Reshaping an antibody against a Paenibacillus helix-turn-helix protein

The target is a helix-turn-helix domain-containing protein from Paenibacillus: MDIDNMDVKEYRKLVGIRIEELRMKYGLQKNEVAAKLGVVPGNIYNYEVGKASPPPQILVQMAELFHTTVDYLTLKTDDPSPRGETDDIDVEQLVNKVWKYKGVELTEEEKMKVYNLLKNGLDLIK

The starting antibody Fv, numbered sequentially along each chain, is: VH: QVQLVQSGAEVKKPGASVKVSCRASGYAFRLFSWSWVRQAPGQGLEWMGWILPRLGTTDYSQKLQGRVTMTTDTSTNTVYMELRTLQSDDTAVYYCARGPALVDDPLTNLGLSVWGQGTTVTVSS VL: DVVMTQSPLSLPVTLGQPASISCRSSQSLVDDEGDSLLNWFQQGPGQSPRRLIYKASNRSSGVPDRFSGSGSGTDFTLKISRVEAEDVGVYYCMQSIQSRVTFGGGTKVEIK

Here is the predicted structure of the unmutated complex.
Amino acid sequence: MDIDNMDVKEYRKLVGIRIEELRMKYGLQKNEVAAKLGVVPGNIYNYEVGKASPPPQILVQMAELFHTTVDYLTLKTDDPSPRGETDDIDVEQLVNKVWKYKGVELTEEEKMKVYNLLKNGLDLIK
Amino acid sequence: QVQLVQSGAEVKKPGASVKVSCRASGYAFRLFSWSWVRQAPGQGLEWMGWILPRLGTTDYSQKLQGRVTMTTDTSTNTVYMELRTLQSDDTAVYYCARGPALVDDPLTNLGLSVWGQGTTVTVSS
Amino acid sequence: DVVMTQSPLSLPVTLGQPASISCRSSQSLVDDEGDSLLNWFQQGPGQSPRRLIYKASNRSSGVPDRFSGSGSGTDFTLKISRVEAEDVGVYYCMQSIQSRVTFGGGTKVEIK
């Protein structure tokens, strides 16, 4: 963020743009967002036009509501995706995790047997 | 700190087109407007137009309307300016500059806050 | 379009002496919040422009305090309290009250 060339008023307006775009993405009216956050609709308006900054607890609630991060809302990233959420699975990294089946942890031996079957299958395809 | 890096110098013949690129570092690329400004040798600064990626809107100077097209690629934080039907008086240094997010009525902004290094375009027969 | 008129066109100065550049707009640059949307740029020889002043009187980060802007409405002044060798170049004012920004014609500052 290049704050040397941006005053606080412009920063708040940019944050407000992100809030509005997220609200519109989920098809929510200002009063609906306000109800979910426990604030009045006028607060949502003020946040979106940059007249006020959401306090930290409201930012956390917005991130949860819009399935995003406080970093995205505050212009610290351009990636709106929640931390750690991805559709991609890196098969090689799976071996480093604890595996469970029907609520029971697999032993390292059981995990490696299943991993080797998966790896052998993937190798045949590629 | 935001930096704007432009493509290299171009030499063109009259009637050709040129497309200059400008890649921005930092975040929030799509939320700012981006202007192009040119400067003929020994002359002052001439605003050419702006593009706002967030809304997909542009506005071009009257002089260049119909000959200039500005586009962006938000995946690479890059803005492009294409100038068609080049003539010798289009010889200039072409700069990109970051503009404000609020280009609507009335515009309040901090001007052209960050500038690229410039791209020299020479049009000669 | 808003017409921006600068004077002088050329300003030879002695090192260590003050310099003053005038800019006049054809219409008011005051926005709804009372700010005058007038910008000053410096372009050193062979350099790209850099913003010195925004909203008539606010210095951009990294701009020495010997640079100051003043004025409101239609008449604006850029002052350099003590000219240094690095200050040579062309200075431009620019209105941003409209999205179609316009520049003054420039003032060339040189050391005599």
């Amino acid at each position: 963020m290049d704050i040397d060339n941006m005053d606080v008023k412009e920063y708040r307006k940019l944050v407000g743009i992100r809030i509005e775009e997220l609200r519109m993405k989920y098809g929510l009216q200002k009063n609906e967002v306000a109800a979910k956050l426990g604030v009045v609709p006028g607060n949502i308006y003020n946040y979106e036009v940059g007249k006020a900054s959401p306090p930290p607890q409201i930012l956390v609630q917005m991130a949860e509501l819009f399935h995003t991060t406080v970093d995205y809302l505050t212009l610290k990233t351009d990636d709106p995706s929640p931390r750690g959420e991805t559709d991609d699975i890196d098969v090689e990294q799976l071996v480093n995790k604890v595996w469970k089946y029907k609520g029971v942890e697999l032993t390292e031996e059981e995990k490696m047997k299943v991993y080797n079957l998966l790896k052998n299958g993937l190798d045949l395809i590629k | 700190q935001v930096q704007l890096v432009q493509s290299g110098a171009e030499v063109k013949k009259p009637g050709a087109s040129v497309k200059v690129s400008c890649r921005a570092s930092g975040y929030a690329f799509r939320l700012f407007s981006w202007s192009w400004v040119r400067q003929a040798p020994g002359q002052g600064l001439e605003w050419m137009g702006w593009i706002l990626p967030r809304l997909g809107t542009t506005d071009y100077s009257q002089k260049l309307q119909g000959r200039v097209t500005m586009t962006t690629d938000t995946s690479t934080n890059t803005v492009y300016m294409e100038l068609r039907t080049l003539q010798s008086d289009d010889t200039a240094v072409y700069y990109c500059a970051r503009g404000p997010a609020l280009v609507d009525d009335p515009l309040t902004n901090l001007g052209l806050s960050v500038w690229g290094q410039g791209t020299t375009v020479t049009v000669s027969s | 379009d808003v017409v921006m008129t600068q004077s002088p066109l050329s300003l030879p100065v002695t090192l260590g002496q003050p310099a003053s550049i005038s800019c006049r707009s054809s219409q008011s640059l005051v926005d709804d919040e009372g700010d005058s949307l007038l910008n000053w740029f410096q372009q050193g020889p062979g350099q790209s422009p850099r913003r010195l002043i925004y909203k008539a009187s606010n210095r951009s980060s990294g701009v020495p305090d010997r640079f100051s802007g003043s004025g409101s409405g239609t008449d604006f002044t850029l002052k350099i309290s003590r000219v240094e060798a690095e200050d040579v170049g062309v200075y431009y004012c620019m209105q941003s009250i409209q999205s179609r920004v316009t520049f003054g014609g420039g003032t060339k500052v040189e050391i005599k």

Every structure and binding change here is a computer prediction, not a measurement.

What do heavy-chain R30K and R98Y with light-chain S61D do to binding? The predicted effect is strongly negative, so the starting design remains the running best. In it, heavy-chain Arg30 in CDR-H1 forms a salt bridge with target Glu21, Arg98 in CDR-H3 grazes target Asn5, and light-chain Ser61 has no lasting contact. The variant cannot be placed reliably on the target. Lysine keeps the charge at position 30 but has less reach, one possible cause among three replacements.

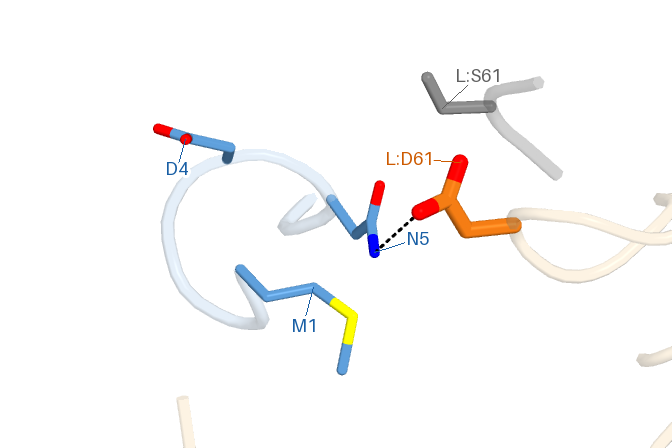
Light-chain S61D is shown with the old side chain in gray, the new one in orange, and target Met1, Asp4 and Asn5 in blue. Dashes in these pictures mark polar contacts in a single prediction; the description keeps to bonds found in a majority of the models.

How does a variant with heavy-chain Y27V, R98Y and L110Y rank against the running best? Far below it in predicted binding. Tyr27 in CDR-H1 originally lies against the target loop of Lys76, Thr77 and Asp78, while Leu110 in CDR-H3 meets target Met6, Asp7 and Glu10. Valine may cover too little and tyrosine may crowd its neighbors, but there is no dependable pose to check this against.

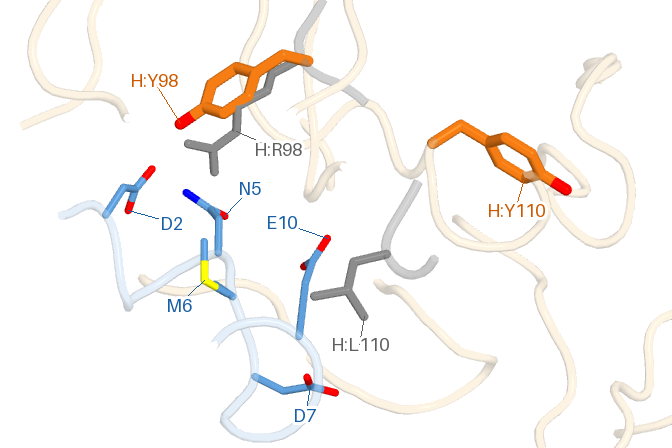
Heavy-chain L110Y and R98Y are overlaid on the earlier pose, near target Asn5, Met6, Asp7 and Glu10.

Do heavy-chain Y27H and R98G make a better binder? No, the prediction is a much poorer one, with no clear binding position. Histidine offers the target loop a smaller ring, and glycine removes the side chain at the base of CDR-H3. Every step so far replaces Arg98, so it may matter more than its faint contact suggests, though none changes it alone.

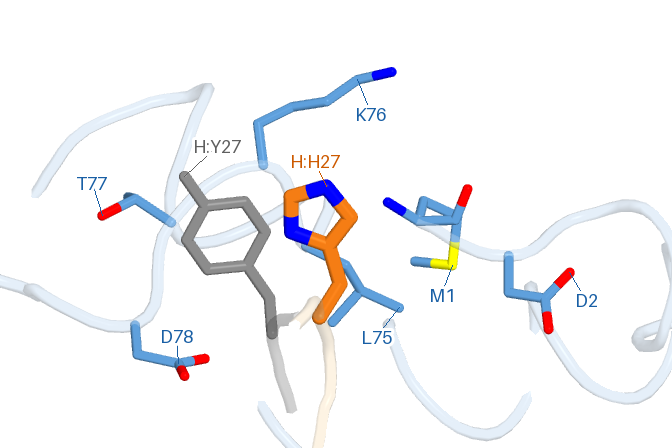
Heavy-chain Y27H is overlaid on the earlier pose, beside target Lys76, Thr77 and Asp78.

Would you expect heavy-chain R30L, L31I and V114L to destabilize the complex? Yes, it is predicted to be far less stable, and its arrangement becomes uncertain. Leucine at position 30 cannot form the salt bridge to target Glu21. The other replacements reshape Leu31, which rests on target Leu14, and Val114, which brushes target Asn5. The lost charge is a plausible cause, but shape could matter too.

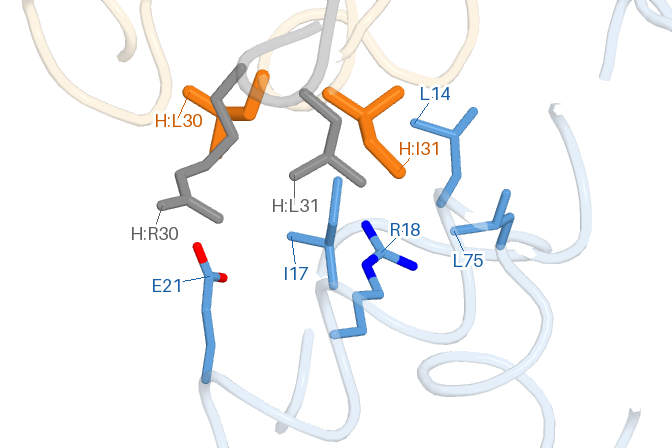
Heavy-chain L31I and R30L are overlaid on the earlier pose, facing target Leu14, Ile17, Arg18 and Glu21.

What is the effect of heavy-chain Y27R, F29I and R54D? Sharply negative, by prediction. Beforehand, Tyr27 covers the target loop, Phe29 just reaches target Asp78, and Arg54 in CDR-H2 leans on target Ile17. Afterward, no trustworthy pose emerges. Two aromatic rings are gone, and a short aspartate probably cannot substitute for arginine's long carbon stem against a hydrophobic residue.

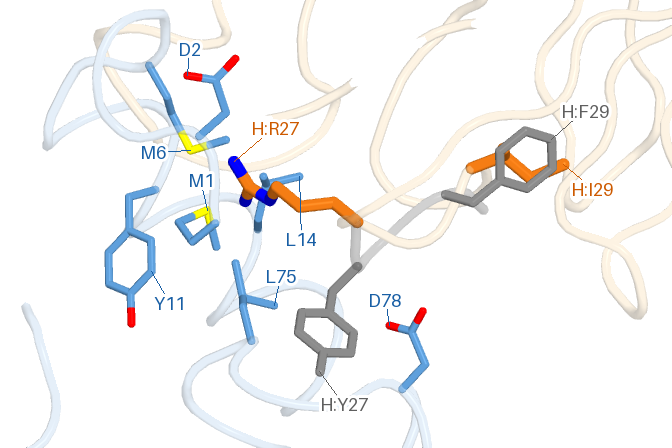
Heavy-chain Y27R and F29I are overlaid on the earlier pose, with target Met6, Tyr11, Leu14, Leu75 and Asp78.

Where does heavy-chain Y27R rank when joined by heavy-chain S113T and light-chain S60P? About level with the running best in predicted binding, and it is not carried forward. Arg27 stays against the target loop, hydrogen bonds to the backbone of Leu75 and Lys76, and forms a salt bridge with target Asp4. Both serine positions lose their faint touch on target Asn5. Light-chain Glu33 and Lys55 also lose salt bridges to target Lys9 and Asp7, respectively, so gains and losses may cancel. Since Arg27 is tolerated here, suspicion for the previous step shifts toward F29I or R54D.

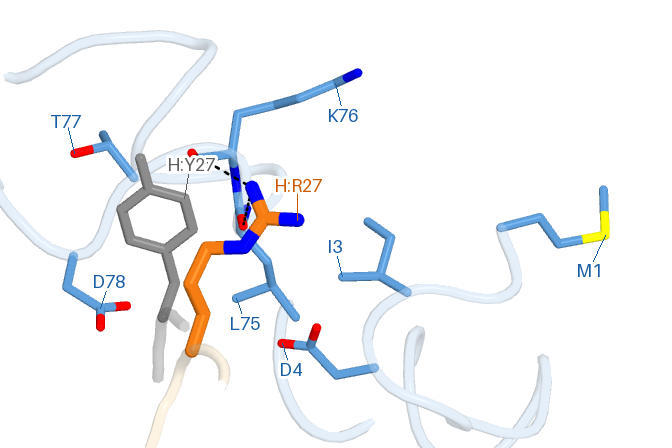
Heavy-chain Y27R is shown with target Asp4, Leu75, Lys76 and Asp78.

Is the version with heavy-chain L31I and F32Y plus light-chain S61T a better binder? No, it is predicted to be far poorer. Leu31 and Phe32 in CDR-H1 share a hydrophobic patch, both touching target Leu14 and Phe32 also reaching target Met6, whereas Ser61 has no steady partner. The variant finds no convincing fit, suggesting that this patch may be sensitive to a shifted branch or an added hydroxyl.

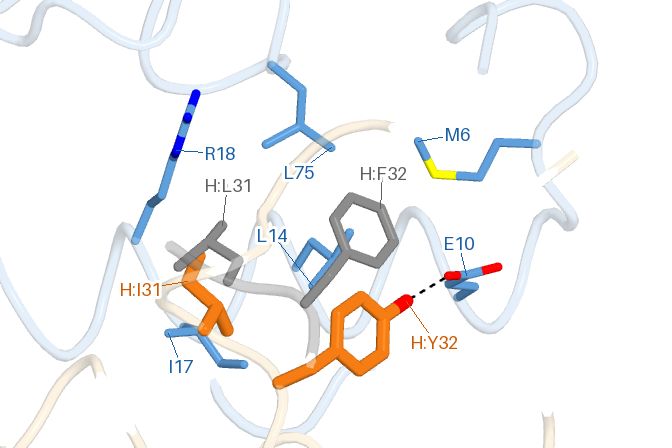
Heavy-chain F32Y and L31I are shown with target Met6, Glu10, Leu14 and Ile17.

Would heavy-chain P100V, A101L and D104N destabilize the complex? No, it is predicted to be more stable, and this becomes the running best. Pro100 only skims target Glu10, while Val100 presses against Glu10 and Lys13, charged residues whose carbon stems offer nonpolar surface. Leu101 gives up alanine's contact with target Leu14 and hardly reaches Lys13, and position 104 has no steady partner before or after. The pose shifts, bringing light-chain Asp31 to target Lys9 and light-chain Tyr54 to target Asp7. The benefit may come from this overall reseating.

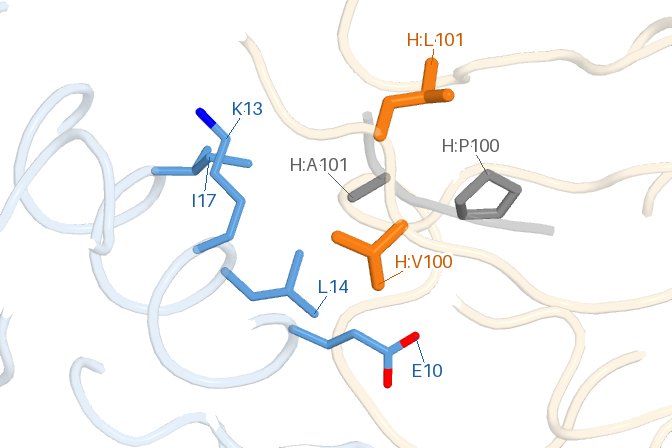
Heavy-chain P100V and A101L are shown with target Glu10, Lys13, Leu14 and Ile17.

How do heavy-chain L31F and L102W with light-chain D32K affect binding? The computed effect is very negative. In the running best, Leu31 sits against target Leu14 and Arg18, Leu102 lies along target Lys9 and Lys13, and light-chain Asp32 pairs with target Lys51. The variant has no reliable placement. The larger rings may not fit, and the charge reversal could turn attraction into repulsion.

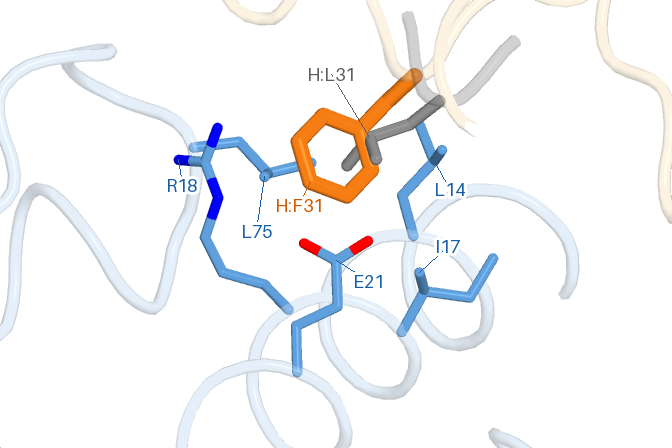
Heavy-chain L31F is shown with target Leu14, Ile17, Arg18 and Glu21.

How should heavy-chain Y27E and F32T with light-chain Y54D be ranked? Far below the running best in predicted binding, with no settled pose. Three aromatic contacts are replaced at once. Threonine offers less surface to target Met6 and Leu14, while Glu27 and the framework's Asp54 would put negative charges near target Asp78 and Asp7. Lost packing and repulsion could both contribute.

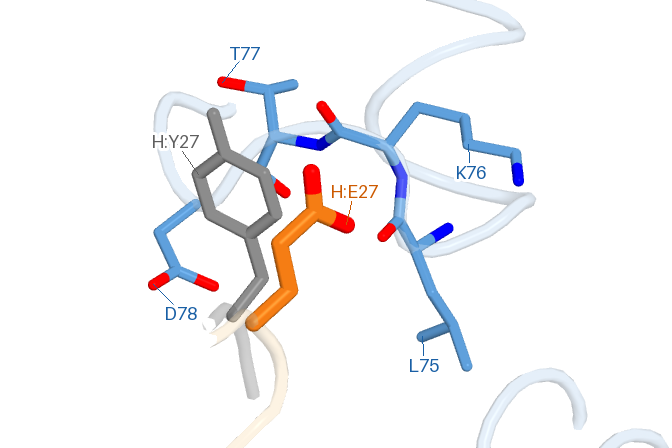
Heavy-chain Y27E is overlaid on the earlier pose, beside target Leu75, Lys76, Thr77 and Asp78.

Do heavy-chain L102M and L110V with light-chain D31N improve on the running best? No, predicted binding is on par, and the running best stays. Met102 still touches target Lys13 and Val110 still touches target Glu10, but both let go of target Lys9, as does the now neutral light-chain Asn31. These particular contacts with Lys9 appear dispensable.

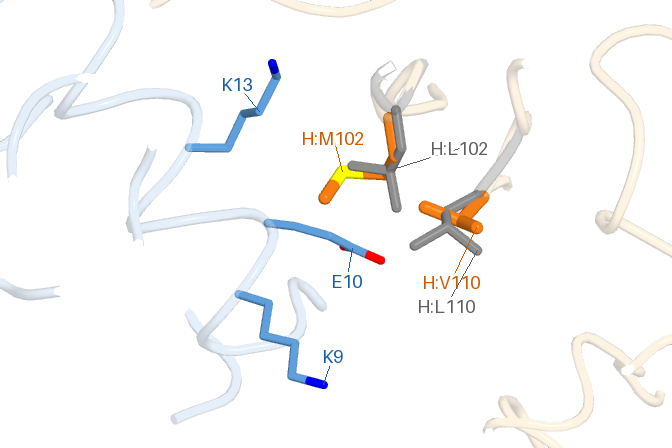
Heavy-chain L102M and L110V are shown near target Lys9, Glu10 and Lys13, with the old binder overlaid on the new pose.

Should heavy-chain S33A and G111N with light-chain E33D be expected to weaken the complex? No, the prediction is a more stable complex, and all three are carried forward. Light-chain Asp33 keeps the salt bridge to target Lys9 with a shorter side chain. Heavy-chain position 33 has no steady contact either way, and Asn111 only grazes target Glu10, where glycine made a backbone hydrogen bond. Light-chain Arg51 gains a salt bridge to target Asp2, while light-chain Asp31 and Tyr54 lose their contacts. This mixed exchange does not clearly explain the gain.

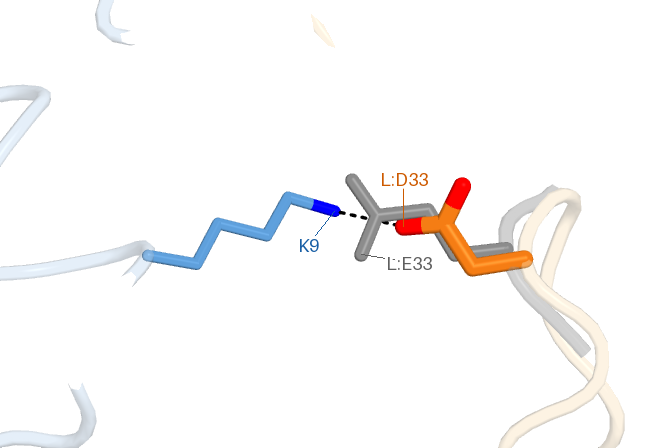
Light-chain E33D is shown beside target Lys9, with the old binder overlaid on the new pose.

What effect do heavy-chain V100Y and N104T have? A negative one on predicted binding, so neither is kept. Tyr100 touches target Met6 and Glu10 just as valine does, and Thr104 loses a marginal contact with target Lys13. Nearby, heavy-chain Arg98 and Ser113 lose hydrogen bonds to the backbone of target Asp4 and Asn5, and heavy-chain Val114 leaves Asn5. The bulky ring may push the base of CDR-H3 away from this segment.

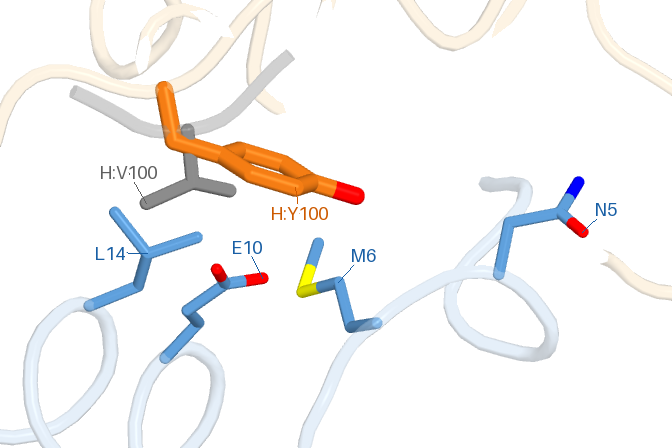
Heavy-chain V100Y is shown with target Asn5, Met6, Glu10 and Leu14.

Where does heavy-chain N111G with light-chain I97L rank? Roughly level in predicted binding, leaving the running best unchanged. Position 111 skims target Glu10 with either residue, and position 97 in CDR-L3 has no lasting contact. Light-chain Asp31 and Tyr54 regain their partners as light-chain Arg51 loses its own. This suggests that Asn111 is not essential to the earlier improvement.

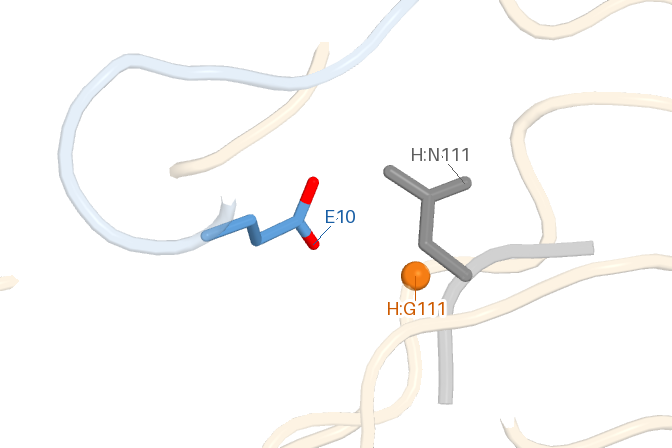
Heavy-chain N111G is shown beside target Glu10.

Is the version with heavy-chain D105G and L107Q a better binder? Yes, it is predicted to be much better, and it becomes the running best. Neither CDR-H3 position holds the target before or after. Elsewhere, heavy-chain Leu31 gains contact with target Ile17, and heavy-chain Leu102 with target Lys9 and Glu10. The effect seems indirect: glycine may let the loop bend more comfortably, and glutamine may suit an exposed site, but their contributions cannot be separated.

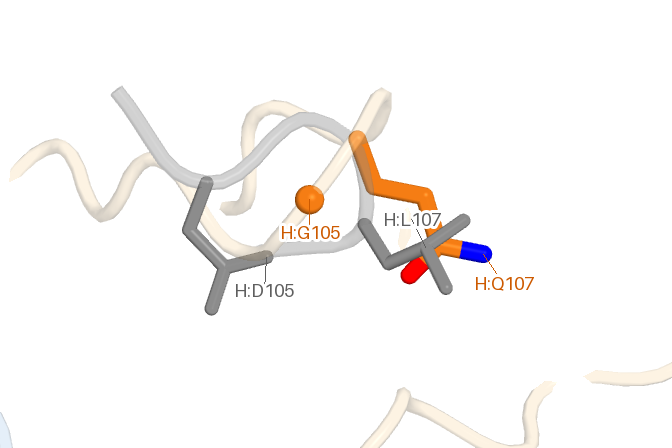
Heavy-chain D105G and L107Q are shown with the old binder overlaid on the new pose and no target residue close enough to draw.

The overall best design carries heavy-chain S33A, P100V, A101L, D104N, D105G, L107Q and G111N, plus light-chain E33D. It has a confidently modelled interface and is predicted to bind far better than the start: VH: QVQLVQSGAEVKKPGASVKVSCRASGYAFRLFAWSWVRQAPGQGLEWMGWILPRLGTTDYSQKLQGRVTMTTDTSTNTVYMELRTLQSDDTAVYYCARGVLLVNGPQTNLNLSVWGQGTTVTVSS VL: DVVMTQSPLSLPVTLGQPASISCRSSQSLVDDDGDSLLNWFQQGPGQSPRRLIYKASNRSSGVPDRFSGSGSGTDFTLKISRVEAEDVGVYYCMQSIQSRVTFGGGTKVEIK

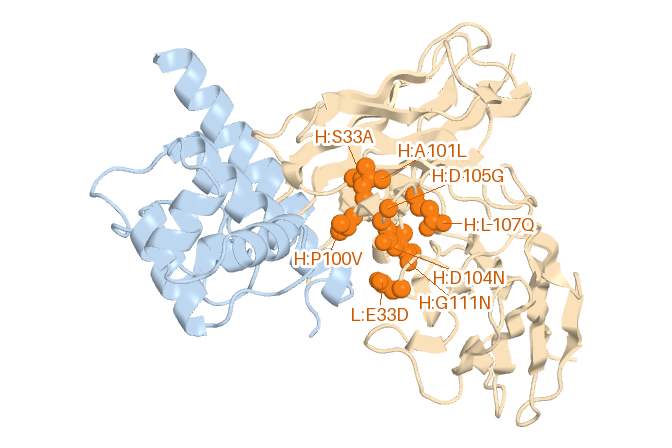
The final complex shows the target in pale blue and the binder in pale orange, with side chains that differ from the start as orange spheres.

So what does this target want? The predictions favor a closely fitted hydrophobic center, with heavy-chain Leu31, Phe32, Val100 and Leu102 covering target Met6, Leu14 and Ile17 and the neighboring Lys9, Glu10 and Lys13. Around it, they favor heavy-chain Tyr27 on the target loop from Lys76 to Asp78, heavy-chain Arg54 on target Ile17, and heavy-chain Arg98, Ser113 and Val114 holding target Asp4 and Asn5. Complementary charges complete the rim: heavy-chain Arg30 for target Glu21, light-chain Asp31 and Asp33 for target Lys9, and light-chain Lys55, alongside Tyr54, for target Asp7.

In the heavy chain, arginine at 27 and methionine at 102 appear tolerable. The predictions disfavor combinations that put large rings at 31, 100 or 102, make 32 more polar, replace Arg30 or Arg98, or bring like charges together across the interface. Because the replacements come in groups, these are inferences about individual sites. The favored design keeps its CDR-H1 contacts and retunes CDR-H3, including flexible or polar residues at positions that make no steady contact with the target.